Scientist: The target is an MTH865 family protein from Haloarchaeobius, possibly just one domain of it. Where does the nanobody sit?

Colleague: On a largely helical surface flanked by loops and strands. All structures and binding effects here are computed, not measured.

Scientist: Both chains are numbered sequentially, without antibody numbering.

Target: MDDDAVERELRAQLTAALESAEYPVADPFDLVPAIPGGPQTRFEVGEERYSAMELAVRLADYQSFPYESVDEVVDDVIAAMREEGLL

Starting nanobody: QVKLEESGGGLVQAGGSLRLSCAASERTYPDFLNAWFRQAPGAEREFVAVIGSNPRSFYYADSVKGRFTISRDNAKVTVYLQMNNLKREDTAVYFCAVVRGPRALKDPPKRSYWGQGTQVTVSS

This is the structural model for those sequences.
């Protein structure tokens, strides 16, 4: 039953966390320094929460480094979460 | 294909040490990252530590920083978590996870694997 609001809020969280990275980024460890709370930072997805590192592991099959912008990263994360049934 | 097996857990007194191991069933591809997570009863899974393909690329959760050390052997078959000065709050099932590097792309697309977990119990 979750709708576009859950996705919209997740996009905002991911964008805020990852916009400070130095693009282009070549692998997950290029993104971690940009995350204010580090890899333990949690993202809210409806009633669920996932740490940044847990998402990196669970969505690994969908990664397409290098990324040229925060929008590219966030789009891939959202698409991967939909494919995995997390959204 | 790849199986991860954690070992080294057990019962230990507060202040003690344990060394956890995460062994892979086969040496096949370079690892993008190796991570440890933990989950206490009734709690959400919690990030503990991670090491990247570059051995100087590592991070720790704030709660374990200075007490735990993650390392990997030269063959990248086994990853270790050295846990010192253990506290009751460290009681949990510890899981390892692996993400394989880009060179694995020529074969099946599965790039991440989880172990079954090893129990760590810190008493008194």
């Amino acid at each position: 039953m979750d709708d576009d609001a859950v996705e919209r809020e997740l996009r905002a969280q991911l964008t805020a966390a990852l916009e400070s990275a130095e693009y282009p980024v070549a692998d997950p460890f290029d993104l971690v320094p940009a995350i204010p709370g580090g890899p333990q930072t949690r993202f809210e997805v409806g009633e669920e929460r996932y740490s940044a590192m847990e998402l990196a592991v669970r969505l690994a099959d969908y990664q397409s480094f290098p990324y040229e912008s925060v929008d590219e990263v966030v789009d891939d994360v959202i698409a991967a979460m939909r494919e995995e049934g997390l959204l | 294909q790849v199986k991860l097996e954690e070992s080294g857990g057990g019962l230990v007194q507060a202040g003690g040490s344990l060394r956890l191991s995460c062994a892979a069933s086969e040496r096949t591809y370079p690892d993008f990252l190796n991570a440890w997570f933990r989950q206490a009863p009734g709690a959400e899974r919690e990030f503990v530590a991670v090491i990247g393909s570059n051995p100087r690329s590592f991070y720790y959760a704030d709660s374990v920083k200075g007490r735990f050390t993650i390392s990997r052997d030269n063959a990248k078959v086994t990853v270790y978590l050295q846990m010192n000065n253990l506290k009751r709050e460290d009681t949990a099932v510890y899981f390892c996870a692996v993400v394989r590097g880009p060179r694995a792309l020529k074969d099946p697309p599965k790039r991440s694997y989880w172990g079954q977990g090893t129990q760590v119990t810190v008493s008194s």

What do the CDR3 swaps P109T and S112T do?

Colleague: Predicted binding is much weaker, with no reliable pose. Binder Ser112 originally lies against target Val57 and hydrogen-bonds to its backbone, while binder Pro109 only grazes target Asp61. Threonine's extra methyl may crowd position 112, but either swap could be responsible.

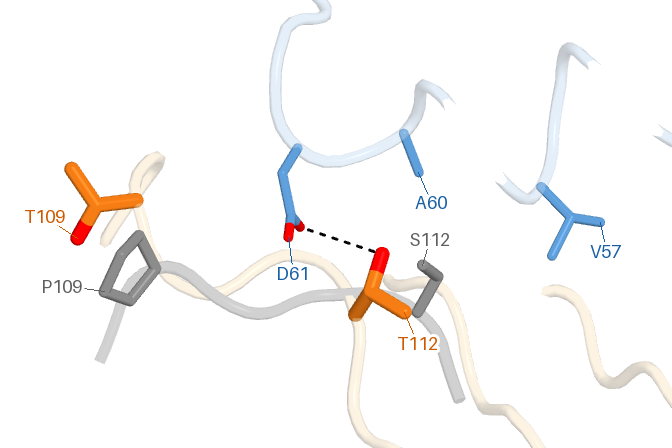
S112T and P109T near target Val57, Ala60 and Asp61, with old side chains gray, new ones orange and target residues blue. Here and below, any dashes link polar atoms that lie close in one sampled model; the discussion ignores those that don't recur across predictions.

Scientist: And G52A in CDR2 with R111I in CDR3?

Colleague: Predicted affinity falls sharply, and the complex cannot be modelled confidently. Binder Gly52 only brushes target Phe29, whereas binder Arg111 rests on target Ala60 and makes a backbone hydrogen bond to target Asp61. Branched isoleucine may suit that polar edge poorly.

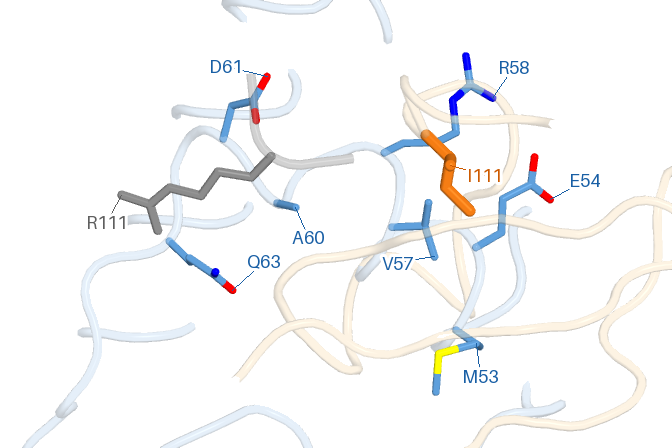
R111I laid onto the earlier pose, near target Ala60 and Asp61.

Scientist: F32H in CDR1 with V50L in CDR2?

Colleague: That mutant is expected to be a far weaker binder. Histidine loses binder Phe32's packing against target Asp27, Pro28 and Gln63. Leucine keeps target Met53 but trades Phe29 for Pro39, so both swaps give up hydrophobic contacts.

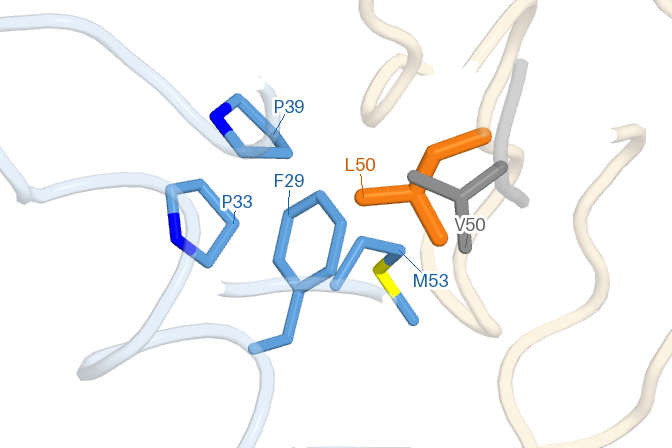
V50L among target Phe29, Pro39 and Met53.

Scientist: What about L33I in CDR1 with R111N?

Colleague: Predicted binding is greatly reduced. Isoleucine keeps target Phe29 but loses Met53. Asparagine retains the backbone bond to target Asp61 and adds a hydrogen bond to the backbone of target Ala60, so the contacts hardly explain such a drop.

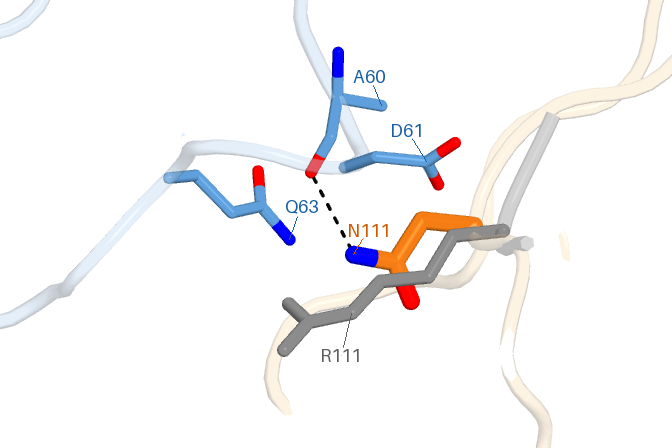
R111N beside target Ala60, Asp61 and Gln63.

Scientist: Y29S in CDR1 with S112G?

Colleague: The pair is predicted to impair binding severely, leaving no dependable pose. Glycine removes the hydroxyl facing target Val57 and may loosen CDR3. Binder Tyr29 has no lasting target contact, though it could support its own loop.

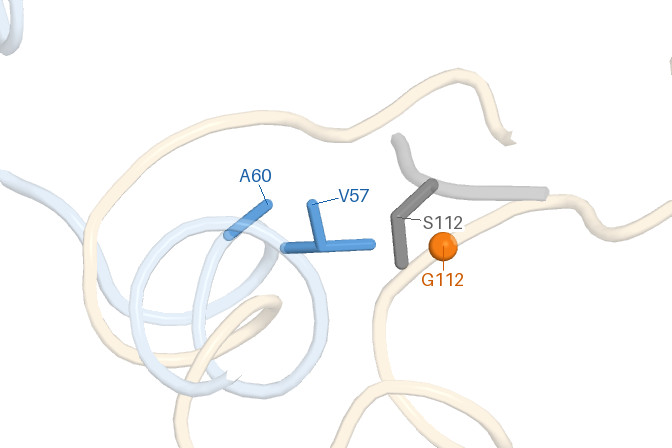
S112G laid onto the earlier pose, by target Val57 and Ala60.

Scientist: F32Y, together with Y59K in CDR2?

Colleague: Predicted binding is far weaker, and the placement is uncertain. Binder Tyr59 covers target Phe29, Val32 and Pro39, a nonpolar patch that charged lysine probably suits less well. The hydroxyl added at binder position 32 may also matter.

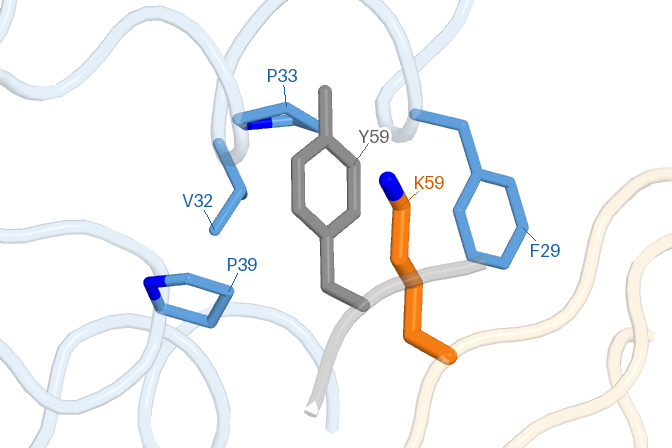
Y59K near target Phe29, Val32 and Pro39.

Scientist: R111Y with S112I?

Colleague: Predicted affinity falls steeply, with no convincing pose. One swap removes a positive charge near target Asp61; the other replaces the hydroxyl at target Val57 with branched bulk. The starting design remains the running best.

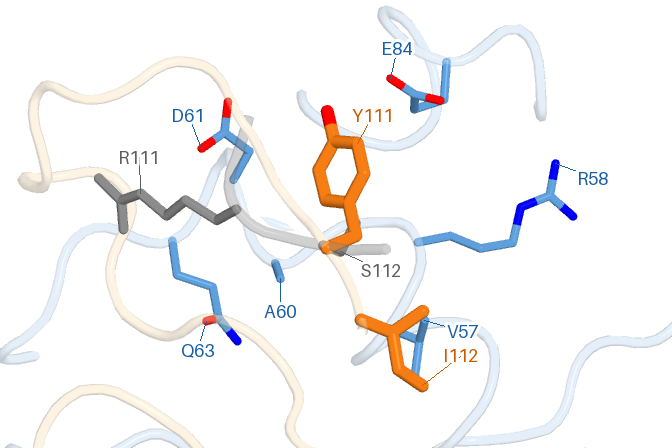
R111Y and S112I near target Val57, Ala60 and Asp61.

Scientist: L33I with A35T, both in CDR1?

Colleague: Predicted binding is stronger, and this mutant becomes the running best. Isoleucine again touches only target Phe29, while threonine lightly reaches target Val57 as well as Met53. Better filling of that hydrophobic surface is plausible, but neither swap is isolated.

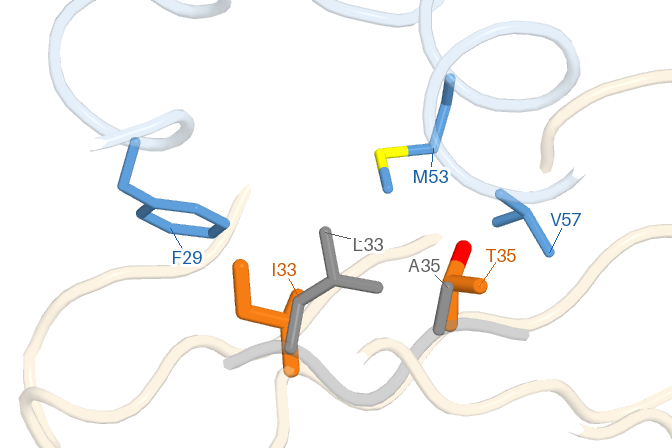
L33I and A35T facing target Phe29, Met53 and Val57.

Scientist: On that background, G101L and K110R in CDR3?

Colleague: Predicted binding is unchanged. Leucine skims target Pro28 and Phe29, where glycine makes no stable contact, and arginine grazes target Asp61 just as lysine does. Neither is kept.

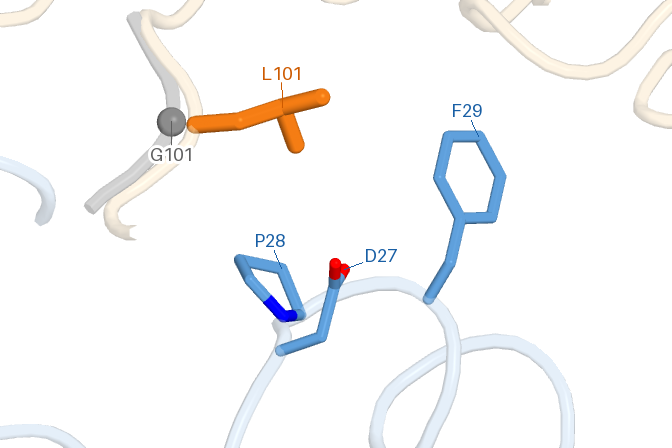
G101L near target Asp27, Pro28 and Phe29.

Scientist: G52R with P109Q?

Colleague: Predicted affinity stays about level. Arginine packs against target Phe29 and forms salt bridges with target Asp27 and Asp30, while glutamine just reaches target Asp61. The new bridges bring no evident net gain, so the running best stands.

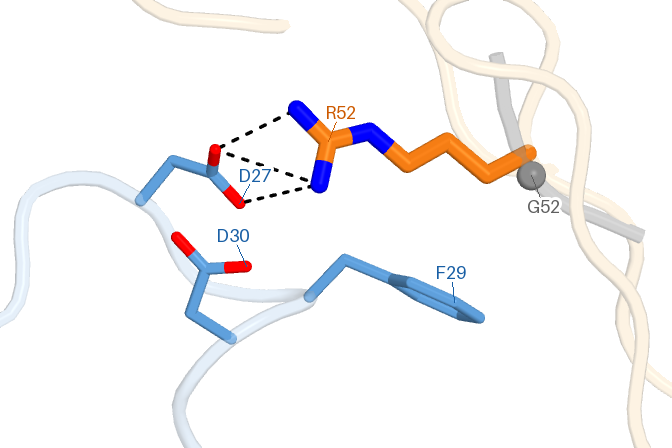
G52R beside target Asp27, Phe29 and Asp30.

Scientist: And G52R with G101L?

Colleague: This combination is predicted to improve binding and becomes the running best. Binder Arg52 lies against target Phe29 and pairs with target Asp27, which binder Leu101 also brushes. Arginine suits an aromatic ring beside an acid, but each swap has appeared in a neutral mutant, so the gain may need both.

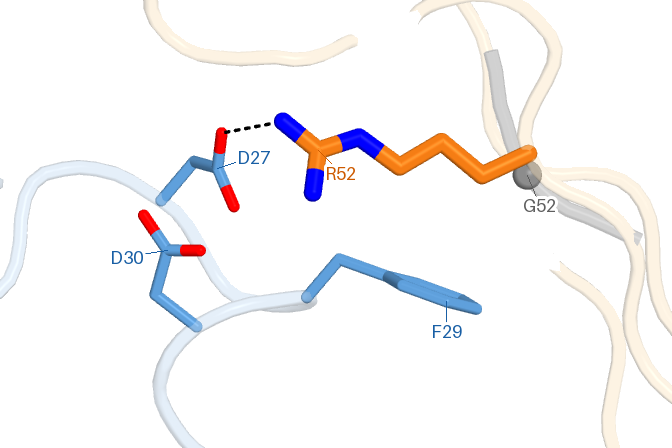
G52R with target Asp27, Phe29 and Asp30.

Scientist: From there, T35A and S112A?

Colleague: Predicted binding is reduced. Binder position 35 loses its light touch on target Met53 and Val57. Binder Ala112 still meets Val57 but lacks the hydroxyl that bonds to its backbone. The two losses around one target residue may add up.

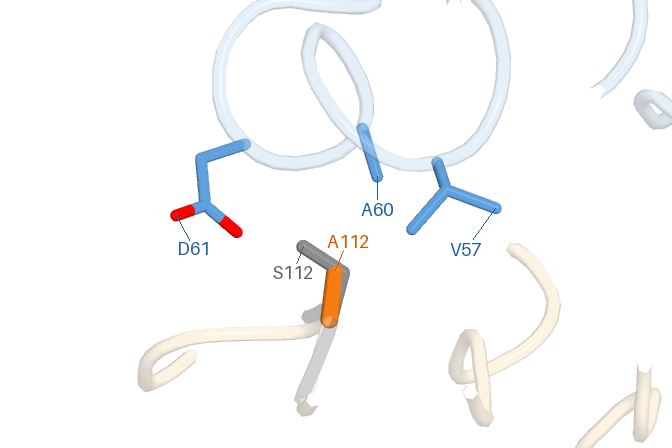
S112A near target Val57, Ala60 and Asp61.

Scientist: T35A with D107P in CDR3?

Colleague: Predicted binding is essentially unchanged. Alanine still grazes target Met53, and neither residue at binder position 107 holds the target. Binder Arg111 gains contacts with target Asp61 and Gln63, which might offset losing threonine.

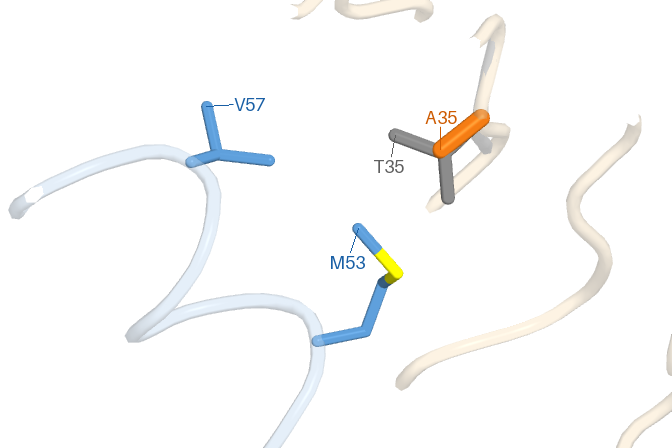
T35A facing target Met53 and Val57.

Scientist: S57T in CDR2 with S112A?

Colleague: Predicted affinity holds steady. Threonine packs against target Phe29 as serine does. Binder Ala112 loses the bond to target Val57, but its backbone now hydrogen-bonds to target Asp61, perhaps compensating.

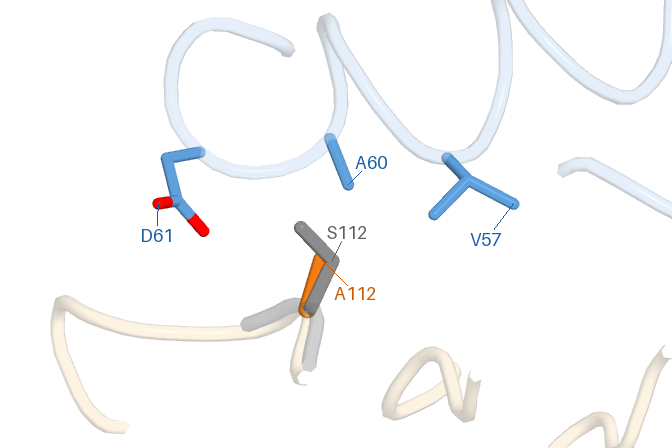
S112A beside target Val57, Ala60 and Asp61.

Scientist: P102L and S112E, both in CDR3?

Colleague: Predicted binding is much weaker, and the pose moves. Binder Pro102 nestles against target Asp27, Pro28 and Phe65; leucine leaves that patch and merely grazes target Asp61. Glutamate gains a salt bridge to target Arg58 but abandons Val57, and the framework loses packing on target Gln40, Met53 and Glu54.

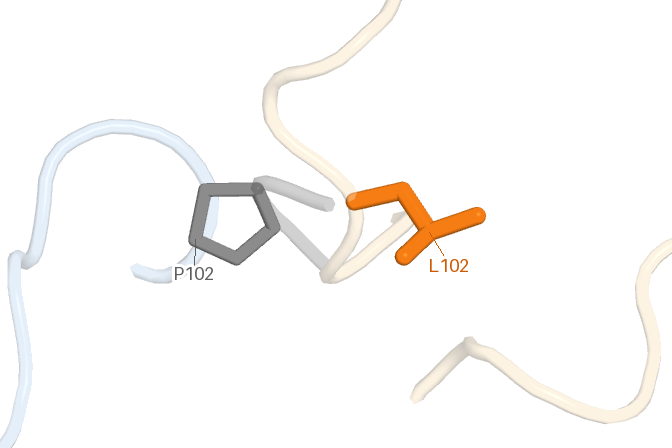
P102L with the old binder laid onto the new pose, and no target residue close enough to draw.

Scientist: R103S in CDR3 with S112A?

Colleague: There is no appreciable change in predicted binding. Binder position 103 has no persistent target contact either way. Alanine again touches target Val57 and bonds through its backbone to target Asp61, suggesting that serine's hydroxyl is dispensable here.

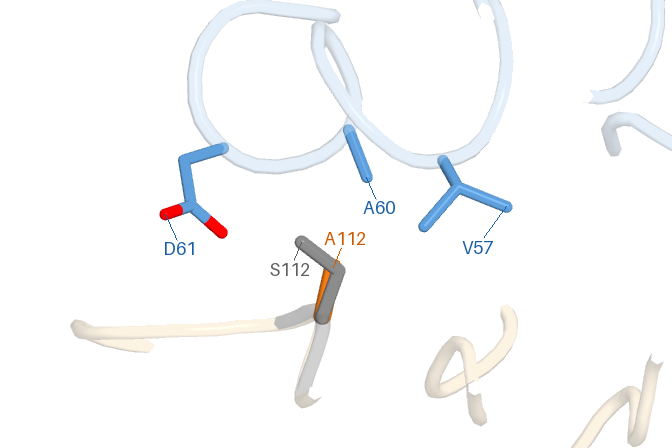
S112A by target Val57, Ala60 and Asp61.

Scientist: P102L with S112W?

Colleague: Expect a far weaker binder. Tryptophan lies across target Val57 and Arg58, but leucine again leaves proline's patch. The pose shifts, costing framework contacts with target Gln40 and Glu54. Both P102L mutants also enlarge position 112, so the blame cannot be divided.

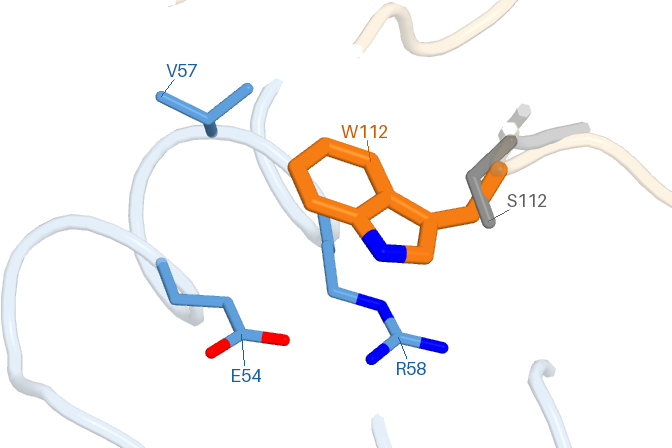
S112W near target Glu54, Val57 and Arg58, with the old binder laid onto the new pose.

Scientist: V50M with L101V?

Colleague: Predicted affinity falls. Methionine adds target Pro39 to its Phe29 and Met53 contacts, and valine packs more firmly on target Asp27 than leucine does. These gains don't explain the decline, though methionine might crowd a space that fits valine.

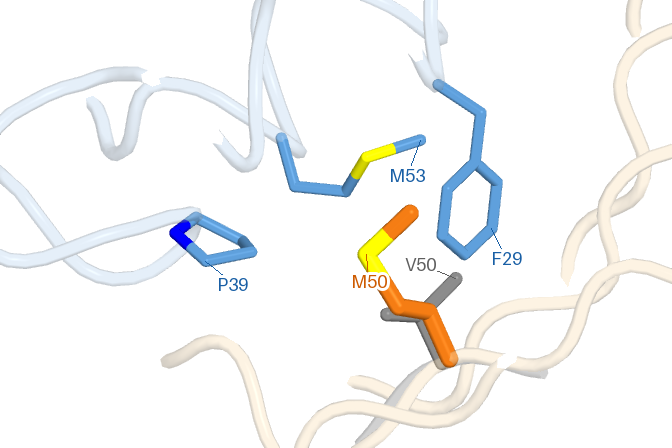
V50M among target Phe29, Pro39 and Met53.

Scientist: P109E with K110S?

Colleague: Predicted binding is about the same. Glutamate loses proline's faint contact with target Asp61, and serine keeps lysine's. This stretch of CDR3 appears peripheral, and the running best stays.

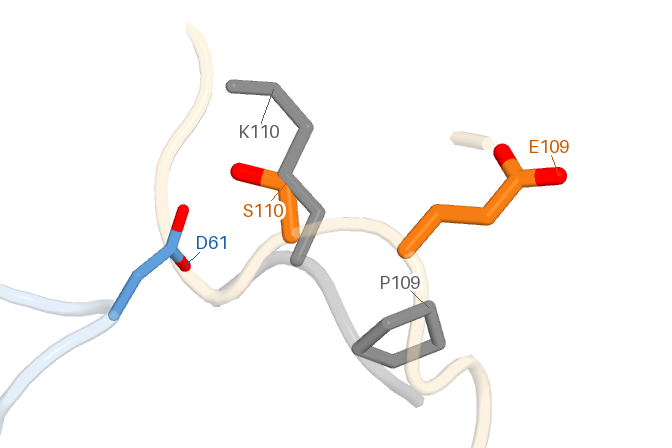
K110S and P109E near target Asp61.

Scientist: Which design is best overall?

Colleague: The one carrying L33I, A35T, G52R and G101L. Its predicted binding is far stronger than the starting design's, with a confidently modelled interface.

Final nanobody: QVKLEESGGGLVQAGGSLRLSCAASERTYPDFINTWFRQAPGAEREFVAVIRSNPRSFYYADSVKGRFTISRDNAKVTVYLQMNNLKREDTAVYFCAVVRLPRALKDPPKRSYWGQGTQVTVSS

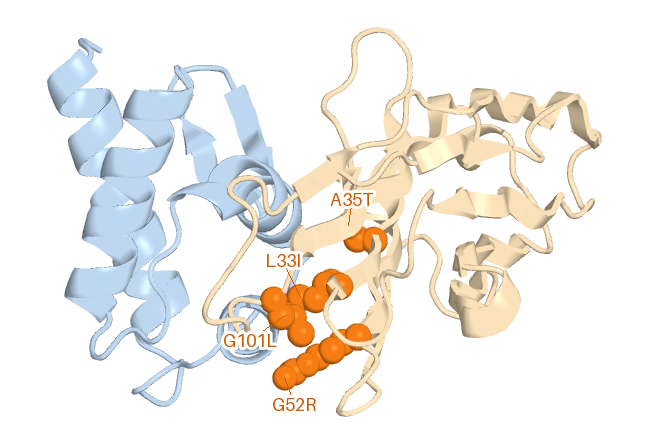
The final complex, with the target pale blue, the binder pale orange and changed side chains as orange spheres.

Scientist: So what does this target want from a binder?

Colleague: The predictions favor hydrophobic cover over target Phe29, Pro39, Met53 and Val57. Binder Ile33, Val50, Tyr59, Ala97 and Val99 supply it, along with framework Phe37, Phe47 and Trp114. Polar contacts surround that core: binder Glu44 pairs with target Arg42 and Arg49, binder Arg45 with target Glu54, and binder Asp62 hydrogen-bonds to target Gln40. Those framework positions are untested by swaps.

In the loops, they favor Ile33 together with Thr35, and Arg52 together with Leu101 near target Asp27. They also favor keeping binder Pro102 against target Pro28 and Phe65, binder Arg111 beside target Asp61, and a small serine, or sometimes alanine, at 112.

Mutants with glycine or larger side chains at 112, longer ones at 50, or replacements at 32, 59, 102 or 111 all have weaker predicted binding. Because swaps come in pairs, these are cautions rather than isolated effects. An added salt bridge or extra packing is no guarantee of better predicted binding, especially when the pose shifts with it.